# Shaping a nanobody against a DUF3343 protein

The starting design is a 113-residue nanobody directed at a DUF3343 domain-containing protein from Fournierella.

Target sequence: MRPKQQRIVLAFSSTAAALEFESKAETAGFTGRLFPVPSSITAGCGLAWQESTEHSDALRLFLQEHDFGEVKWVEMLV

Starting design: QVQLQESGGGLVQAGGSLRLSCAASGNTDLIAIMGWYRQAPGKEREFVAAINRRGNTSYADSVKGRFTISRDNAKNTVYLQMNSLKPEDTAVYYCASLPAGYWGQGTQVTVSS

The predicted pose of the binder on its target:
Amino acid sequence: MRPKQQRIVLAFSSTAAALEFESKAETAGFTGRLFPVPSSITAGCGLAWQESTEHSDALRLFLQEHDFGEVKWVEMLV
Amino acid sequence: QVQLQESGGGLVQAGGSLRLSCAASGNTDLIAIMGWYRQAPGKEREFVAAINRRGNTSYADSVKGRFTISRDNAKNTVYLQMNSLKPEDTAVYYCASLPAGYWGQGTQVTVSS
Repeated sequence: MRPKQQRIVLAFSSTAAALEFESKAETAGFTGRLFPVPSSITAGCGLAWQESTEHSDALRLFLQEHDFGEVKWVEMLV
Repeated sequence: QVQLQESGGGLVQAGGSLRLSCAASGNTDLIAIMGWYRQAPGKEREFVAAINRRGNTSYADSVKGRFTISRDNAKNTVYLQMNSLKPEDTAVYYCASLPAGYWGQGTQVTVSS
């Protein structure tokens, strides 16, 4: 019953990076969440972060401020 | 909770400069990324610039090369240096924390031709 929405999906190279991202992103006020990485994305671990597209500029600056290793950025319906 | 207070707005002739300031107080975890938006009469609020704690910046295309955002982390204050001002830069300028969406009350910038 939930319609899919266009969102930013971040895929991580390791589970440790995904968990560190979650902790720091929640502290900084991002409202997204971890979820199983979509099969269409090749990733180093099974976790991805979904975020509202309205936070795109903030999320880019956040990724530049921190080192989460290689992070893939994909905009897609989820 | 975050409180944001803008200052530095005013009336300036085209080609002139202004420097806006935004002092932040409250939960410092929520001001990691700060920015400026503006709203002209009859228009939607638009992004101007943002900066993170490390000094990485993002700018709207309409202000690149003319505006510079900077911050003083010790004072929790963000600045917008606006040079080569044009009448179309006339707007209320709002300071914001991102992504949490706390906003100041705004400061008027008016650029006369």

Numbering runs sequentially along each chain, without an antibody numbering scheme. Every structure here is computed, and every gain, loss or tie is an estimate rather than a measurement.

The binder's three recognition loops lie across helices and neighbouring loops of the target. In CDR1, Asp29 rests on target Thr27, and Ile33 on target Ala58, Leu61 and Phe62. In CDR2, Asn52 and Arg54 hydrogen-bond to the target's backbone, while Asn56 meets target Gln64. In CDR3, Pro99 covers target Gly29, Phe30, His55 and Ala58.

All replacements are in the binder. Each variant is built from and compared with the working design, meaning the best so far.

## 1. Position 53

Arg53 only grazes target Glu65. Can we change arginine 53 to valine without losing binding?

No, binding is predicted to drop. Valine does pack against Glu65, but probably cannot make up for removing a positive charge beside an acidic residue.

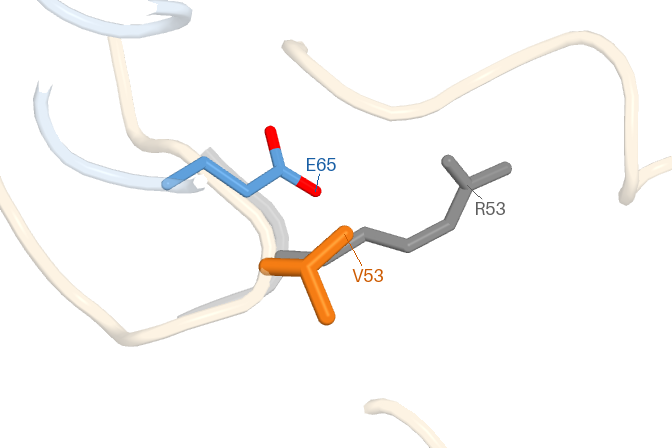
Arginine 53 to valine near target Glu65, with the old side chain gray, the new one orange and target residues blue. Here and below, any dashes link polar atoms that lie close in one sampled model; the text counts only contacts that most of the models share.

## 2. Position 52

Asn52 hydrogen-bonds to the backbone of target Leu61 and lies against target Glu65. Imagine changing only asparagine 52 to methionine: how would affinity compare?

Predicted affinity is far lower, and no reliable pose emerges. Methionine is longer and cannot donate that hydrogen bond, so an anchor is probably lost.

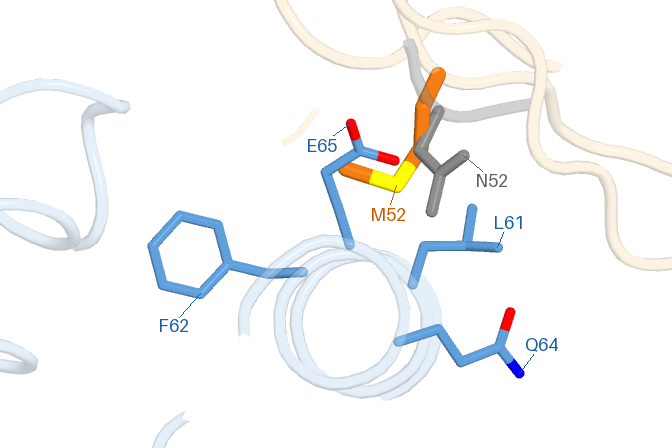
Asparagine 52 to methionine, with target Leu61, Phe62, Gln64 and Glu65.

## 3. Position 56

Asn56 rests on target Gln64. What is the verdict on asparagine 56 to serine?

Unfavourable, with weaker predicted binding. Serine merely brushes target Leu61 and Gln64, and the binder's Asn52 stops packing on target Glu65. The shorter side chain seems to leave this part of CDR2 less supported.

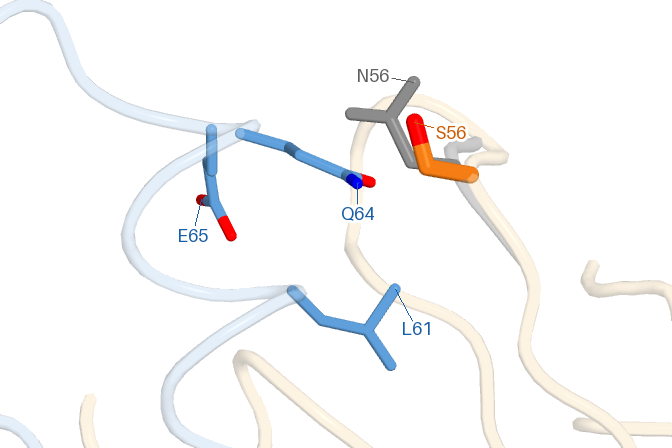
Asparagine 56 to serine, with target Leu61, Gln64 and Glu65.

## 4. Position 50

Ala50 hardly reaches target Leu61. Should we expect alanine 50 to proline to change binding?

The prediction leaves it about intact. Proline packs on Leu61, but the gain may be too small to matter, or offset by backbone strain. Alanine stays.

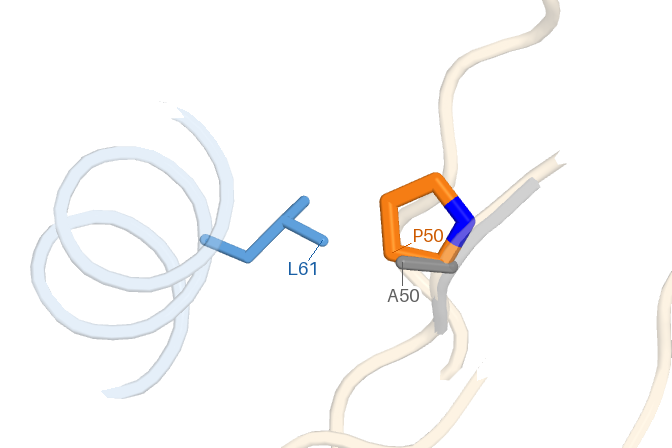
Alanine 50 to proline beside target Leu61.

## 5. Positions 52 and 56

Asn52 engages target Leu61 and Glu65, and Asn56 meets target Gln64. Would asparagine 52 to threonine, together with asparagine 56 to arginine, compromise the hold?

Yes, severely, by prediction, and the binder's placement becomes uncertain. Threonine may be too short for the backbone hydrogen bond, or arginine too bulky; the pair cannot tell us which.

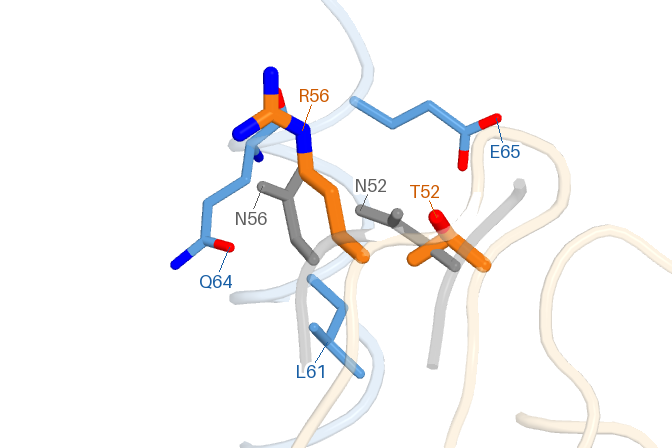
Asparagine 52 to threonine and asparagine 56 to arginine, with target Leu61, Gln64 and Glu65.

## 6. Positions 51 and 99

Ile51 skims target Leu61, while Pro99 covers target Gly29, Phe30, His55 and Ala58. Is isoleucine 51 to histidine with proline 99 to glutamate an upgrade or a downgrade?

A large predicted downgrade, without a dependable pose. Glutamate brings charge to a largely nonpolar patch, and histidine may disturb the nanobody's own packing. Either could be responsible.

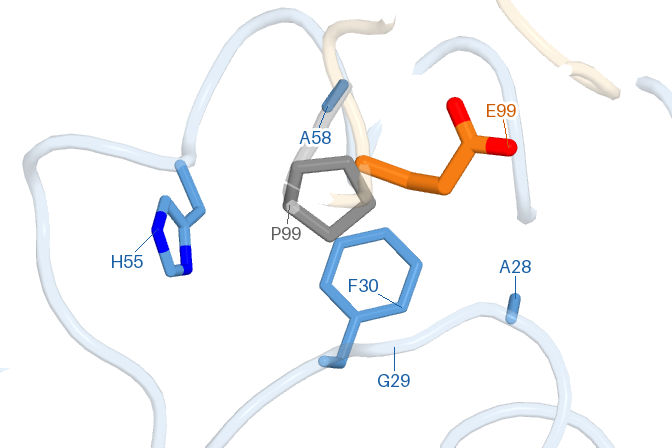
Proline 99 to glutamate, with target Ala28, Gly29, Phe30, His55 and Ala58.

## 7. Position 32

Ala32 has only slight contact with target Glu65. Can we swap alanine 32 to proline without weakening binding?

Yes, binding is expected to hold steady. Proline packs on target Ala28, the binder's Arg53 gains a backbone hydrogen bond and a salt bridge to target Glu65, and its Ser58 hydrogen-bonds to target Asp57. Why these bring no net gain is unclear, and the replacement is not kept.

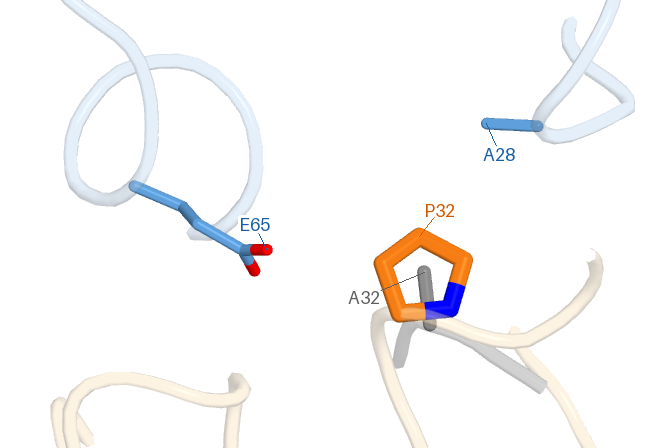
Alanine 32 to proline, with target Ala28 and Glu65.

## 8. Positions 30 and 33

Leu30 brushes target Thr27, Ala28 and Gly29; Ile33 sits on target Ala58, Leu61 and Phe62. How would affinity compare after leucine 30 to asparagine and isoleucine 33 to tyrosine?

It is predicted to be much lower, with no trustworthy arrangement of the complex. Tyrosine could overfill the hydrophobic spot that isoleucine occupies, though the change at 30 may contribute.

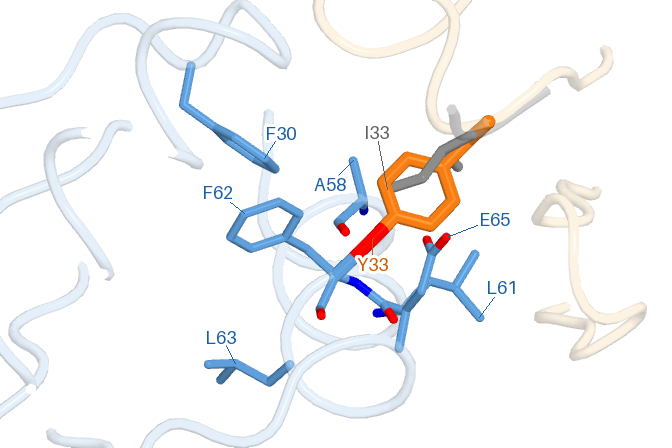
Isoleucine 33 to tyrosine, with target Phe30, Ala58, Leu61, Phe62 and Glu65.

## 9. Position 54

Arg54 lies against target Glu65 and hydrogen-bonds to its backbone. What should we make of arginine 54 to lysine?

It is favourable: predicted binding improves, and this becomes the working design. Lysine keeps both interactions and the positive charge. The contacts do not explain the gain, although a slimmer tip may fit more easily.

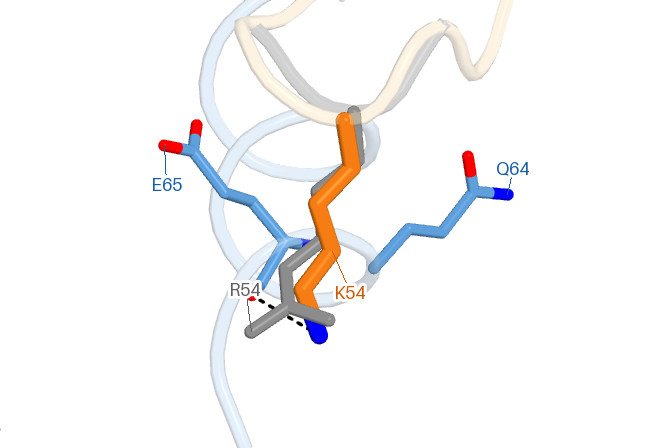
Arginine 54 to lysine, with target Gln64 and Glu65.

## 10. Position 30

Leu30 lightly touches target Thr27, Ala28 and Gly29. Will leucine 30 to tyrosine leave binding intact?

The prediction is a change for the worse. Tyrosine grazes only Thr27, and the binder's Asp29 loses its packing there. Binder Ser58 gains a hydrogen bond to target Asp57 and binder Leu98 packs on target Ala58, but these apparently do not offset an unsettled CDR1.

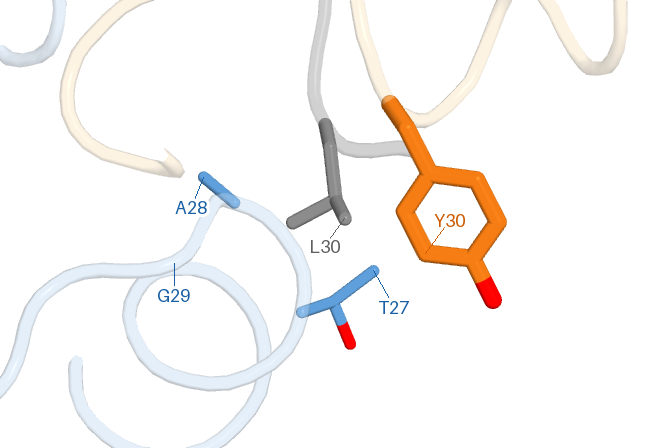
Leucine 30 to tyrosine, with target Thr27, Ala28 and Gly29.

## 11. Positions 28 and 58

Thr28 makes no lasting target contact, and Ser58 just reaches target Leu61. Would threonine 28 to proline with serine 58 to lysine loosen the hold?

Unlikely; the hold is predicted to tighten, and both join the working design. Lysine packs on target Asp57, placing a positive charge by an acid. Proline makes no steady contact but might stiffen CDR1. Neither is tested alone, so the credit stays with the pair.

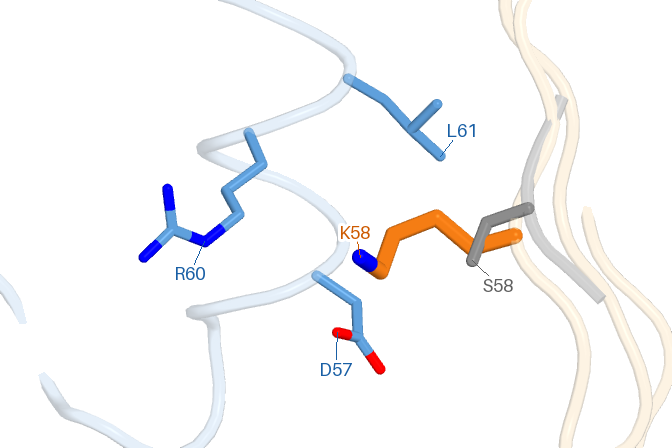
Serine 58 to lysine, with target Asp57, Arg60 and Leu61.

## 12. Position 54

Lys54 packs on target Glu65 and bonds to its backbone. Is lysine 54 to histidine a step up or down?

A long step down in predicted binding. Histidine scarcely touches Glu65, and the hydrogen bond is gone. Shorter and mostly uncharged, it probably lacks the reach and charge that arginine and lysine share.

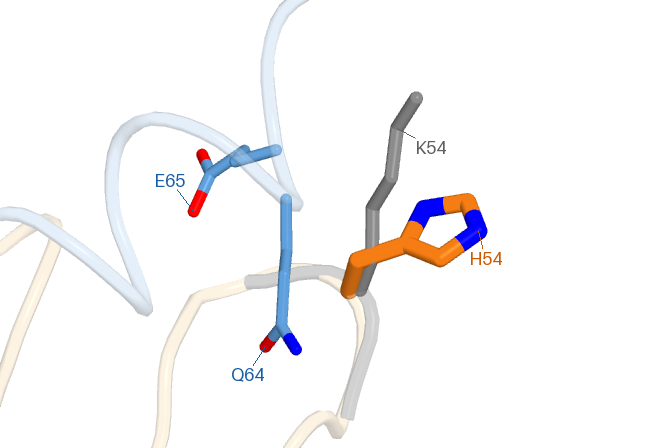
Lysine 54 to histidine, with target Gln64 and Glu65.

## 13. Position 50

Ala50 still makes only glancing contact with target Leu61. Can we take alanine 50 to tryptophan without losing binding?

No, predicted binding falls sharply, and the pose is no longer well defined. The rigid double ring is probably too large for the space.

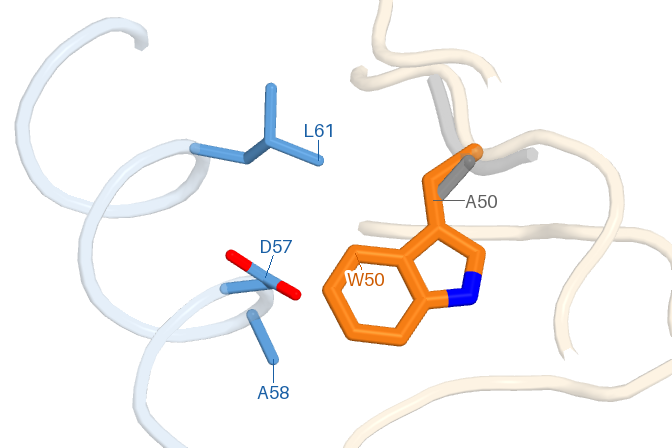
Alanine 50 to tryptophan, with target Asp57, Ala58 and Leu61.

## 14. Position 50

Start again from Ala50 and its faint contact with target Leu61. With only alanine 50 to leucine, how does affinity compare?

Predicted affinity is higher, and leucine enters the working design. It packs on target Asp57 and Leu61, and the binder's Asn52 now packs on Leu61 too. Leucine seems to fill a gap that alanine and proline leave partly open and tryptophan overfills.

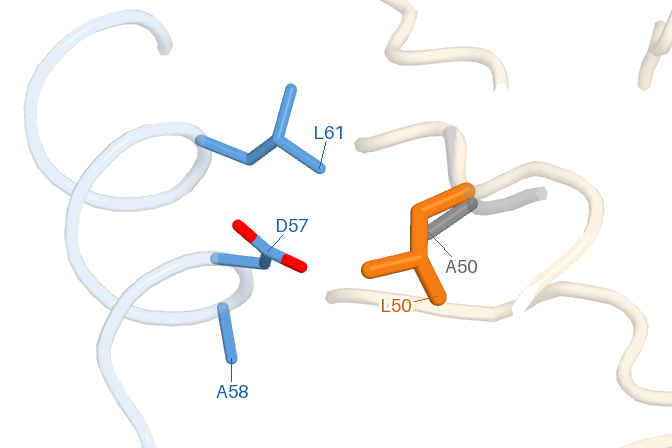
Alanine 50 to leucine, with target Asp57, Ala58 and Leu61.

## 15. Positions 50 and 99

Leu50 rests on target Asp57 and Leu61, and Pro99 on target Gly29, Phe30 and His55. What is the verdict on leucine 50 to histidine plus proline 99 to leucine?

Strongly unfavourable in the prediction, with no convincing pose. A polar ring may suit Leu61 poorly, and removing proline may relax CDR3; the two effects cannot be separated.

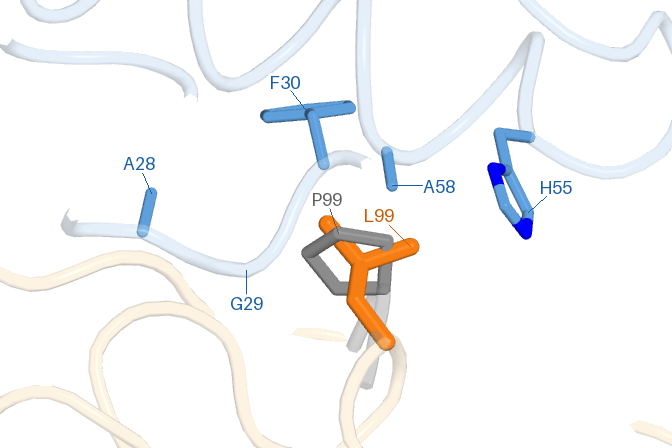
Proline 99 to leucine, with target Ala28, Gly29, Phe30, His55 and Ala58.

## 16. Position 98

Leu98 only skims target Ala28 and Ala58. Should leucine 98 to glycine make a difference?

Yes, predicted binding becomes much worse. Glycine has no steady target contact, although the binder's Pro99 gains a backbone hydrogen bond to target His55. The contacts hardly explain so large a loss; leucine may brace CDR3, whereas glycine lets it flex.

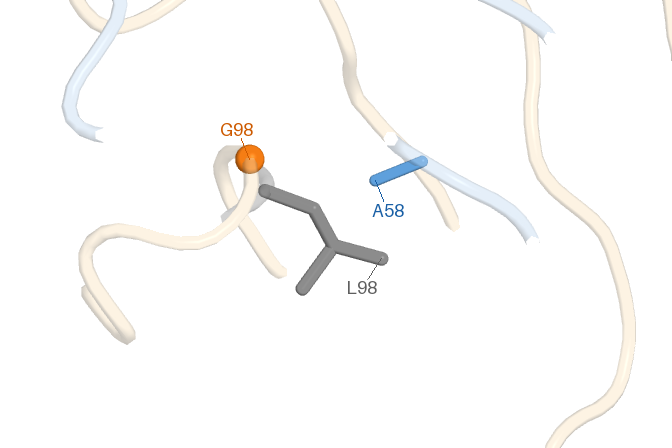
Leucine 98 to glycine near target Ala58.

## 17. Positions 52 and 99

Asn52 bonds to target Leu61 and packs on it and target Glu65; Pro99 meets target Gly29, Phe30 and His55. Would asparagine 52 to histidine with proline 99 to valine compromise the hold?

Yes, the predicted loss is large, and no pose is credible. Histidine may misplace the hydrogen bond and valine may reshape CDR3, but neither can be singled out.

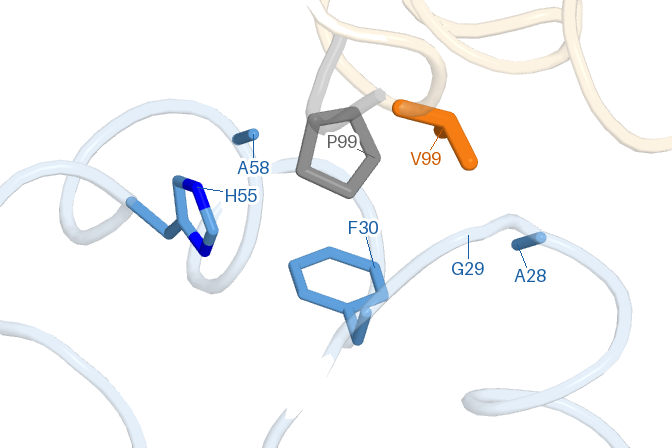
Proline 99 to valine, overlaid on the earlier design's pose, with target Ala28, Gly29, Phe30, His55 and Ala58.

## 18. Position 52

Asn52 has the same contacts with target Leu61 and Glu65. Is asparagine 52 to tryptophan an upgrade or a downgrade?

A steep predicted downgrade, leaving the pose unresolved. Taken with the other replacements here, this suggests a tight site that needs asparagine's particular size and hydrogen-bonding geometry.

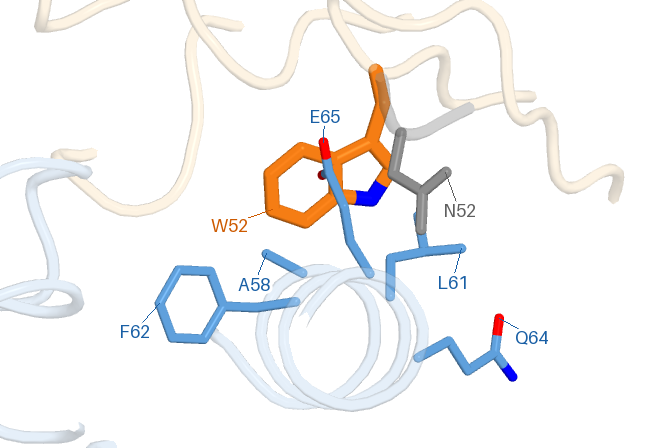
Asparagine 52 to tryptophan, with target Ala58, Leu61, Phe62, Gln64 and Glu65.

## 19. Positions 29 and 53

Asp29 rests on target Thr27, and Arg53 by now packs on target Glu65 and forms a salt bridge with it. Can we combine aspartate 29 to glutamine and arginine 53 to histidine without losing binding?

No, binding is expected to drop. Glutamine keeps the Thr27 contact. His53 and Lys54 each gain a backbone hydrogen bond to Glu65, but the salt bridge disappears and Asn52 stops packing on target Leu61. Lost charge at 53 would fit the valine result, though glutamine may share the blame.

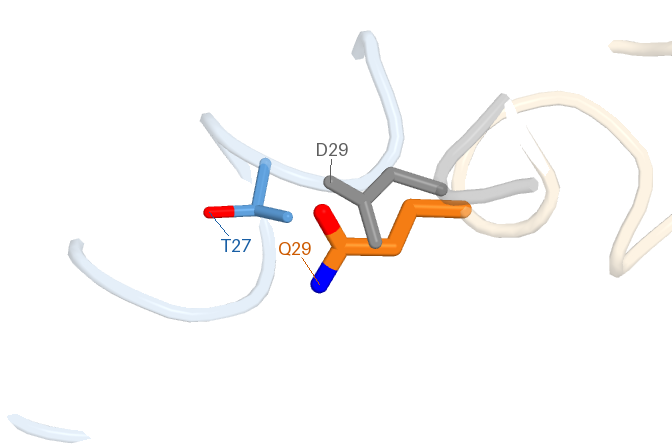
Aspartate 29 to glutamine beside target Thr27.

## What this target wants

The best design is variant 14, which carries threonine 28 to proline, alanine 50 to leucine, arginine 54 to lysine and serine 58 to lysine. It is predicted to bind far better than the start, with a confidently modelled interface.

Final design: QVQLQESGGGLVQAGGSLRLSCAASGNPDLIAIMGWYRQAPGKEREFVALINRKGNTKYADSVKGRFTISRDNAKNTVYLQMNSLKPEDTAVYYCASLPAGYWGQGTQVTVSS

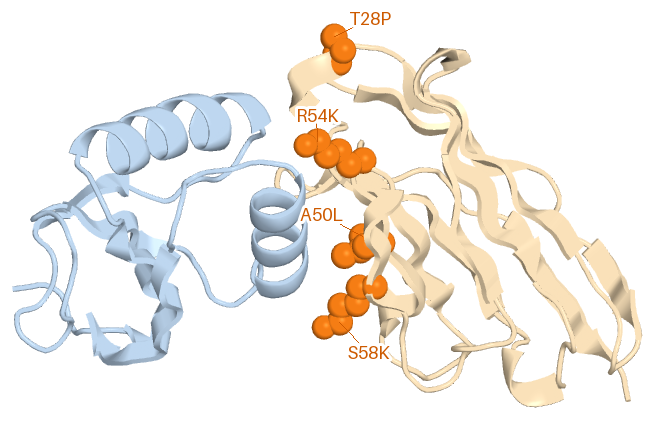
The final complex, with the target pale blue, the binder pale orange and side chains that differ from the start as orange spheres.

The predictions favor a snug nonpolar centre around target Leu61, supplied by the binder's Ile33 and Leu50. Beside it, they favor Asn52 for its hydrogen bond to the target's backbone and Asn56 for reaching target Gln64.

Around that centre, they favor long, positively charged side chains facing the target's acids. Arg53 and Lys54 meet target Glu65, while Lys58, introduced together with Pro28, forms a salt bridge with target Asp57 in the final model.

At the other side of the site, Asp29 rests on target Thr27, and Pro99 on target Gly29, Phe30 and His55. Every variant lacking Pro99 fares much worse, though each also carries a second replacement. Leu30 and Leu98 appear worth keeping despite their slight contacts.

The predictions argue against bulky rings at 30, 50 and 52, against giving up the charge at 53 or 54, and against glycine at 98. They also caution that a new contact alone does not mean a better design.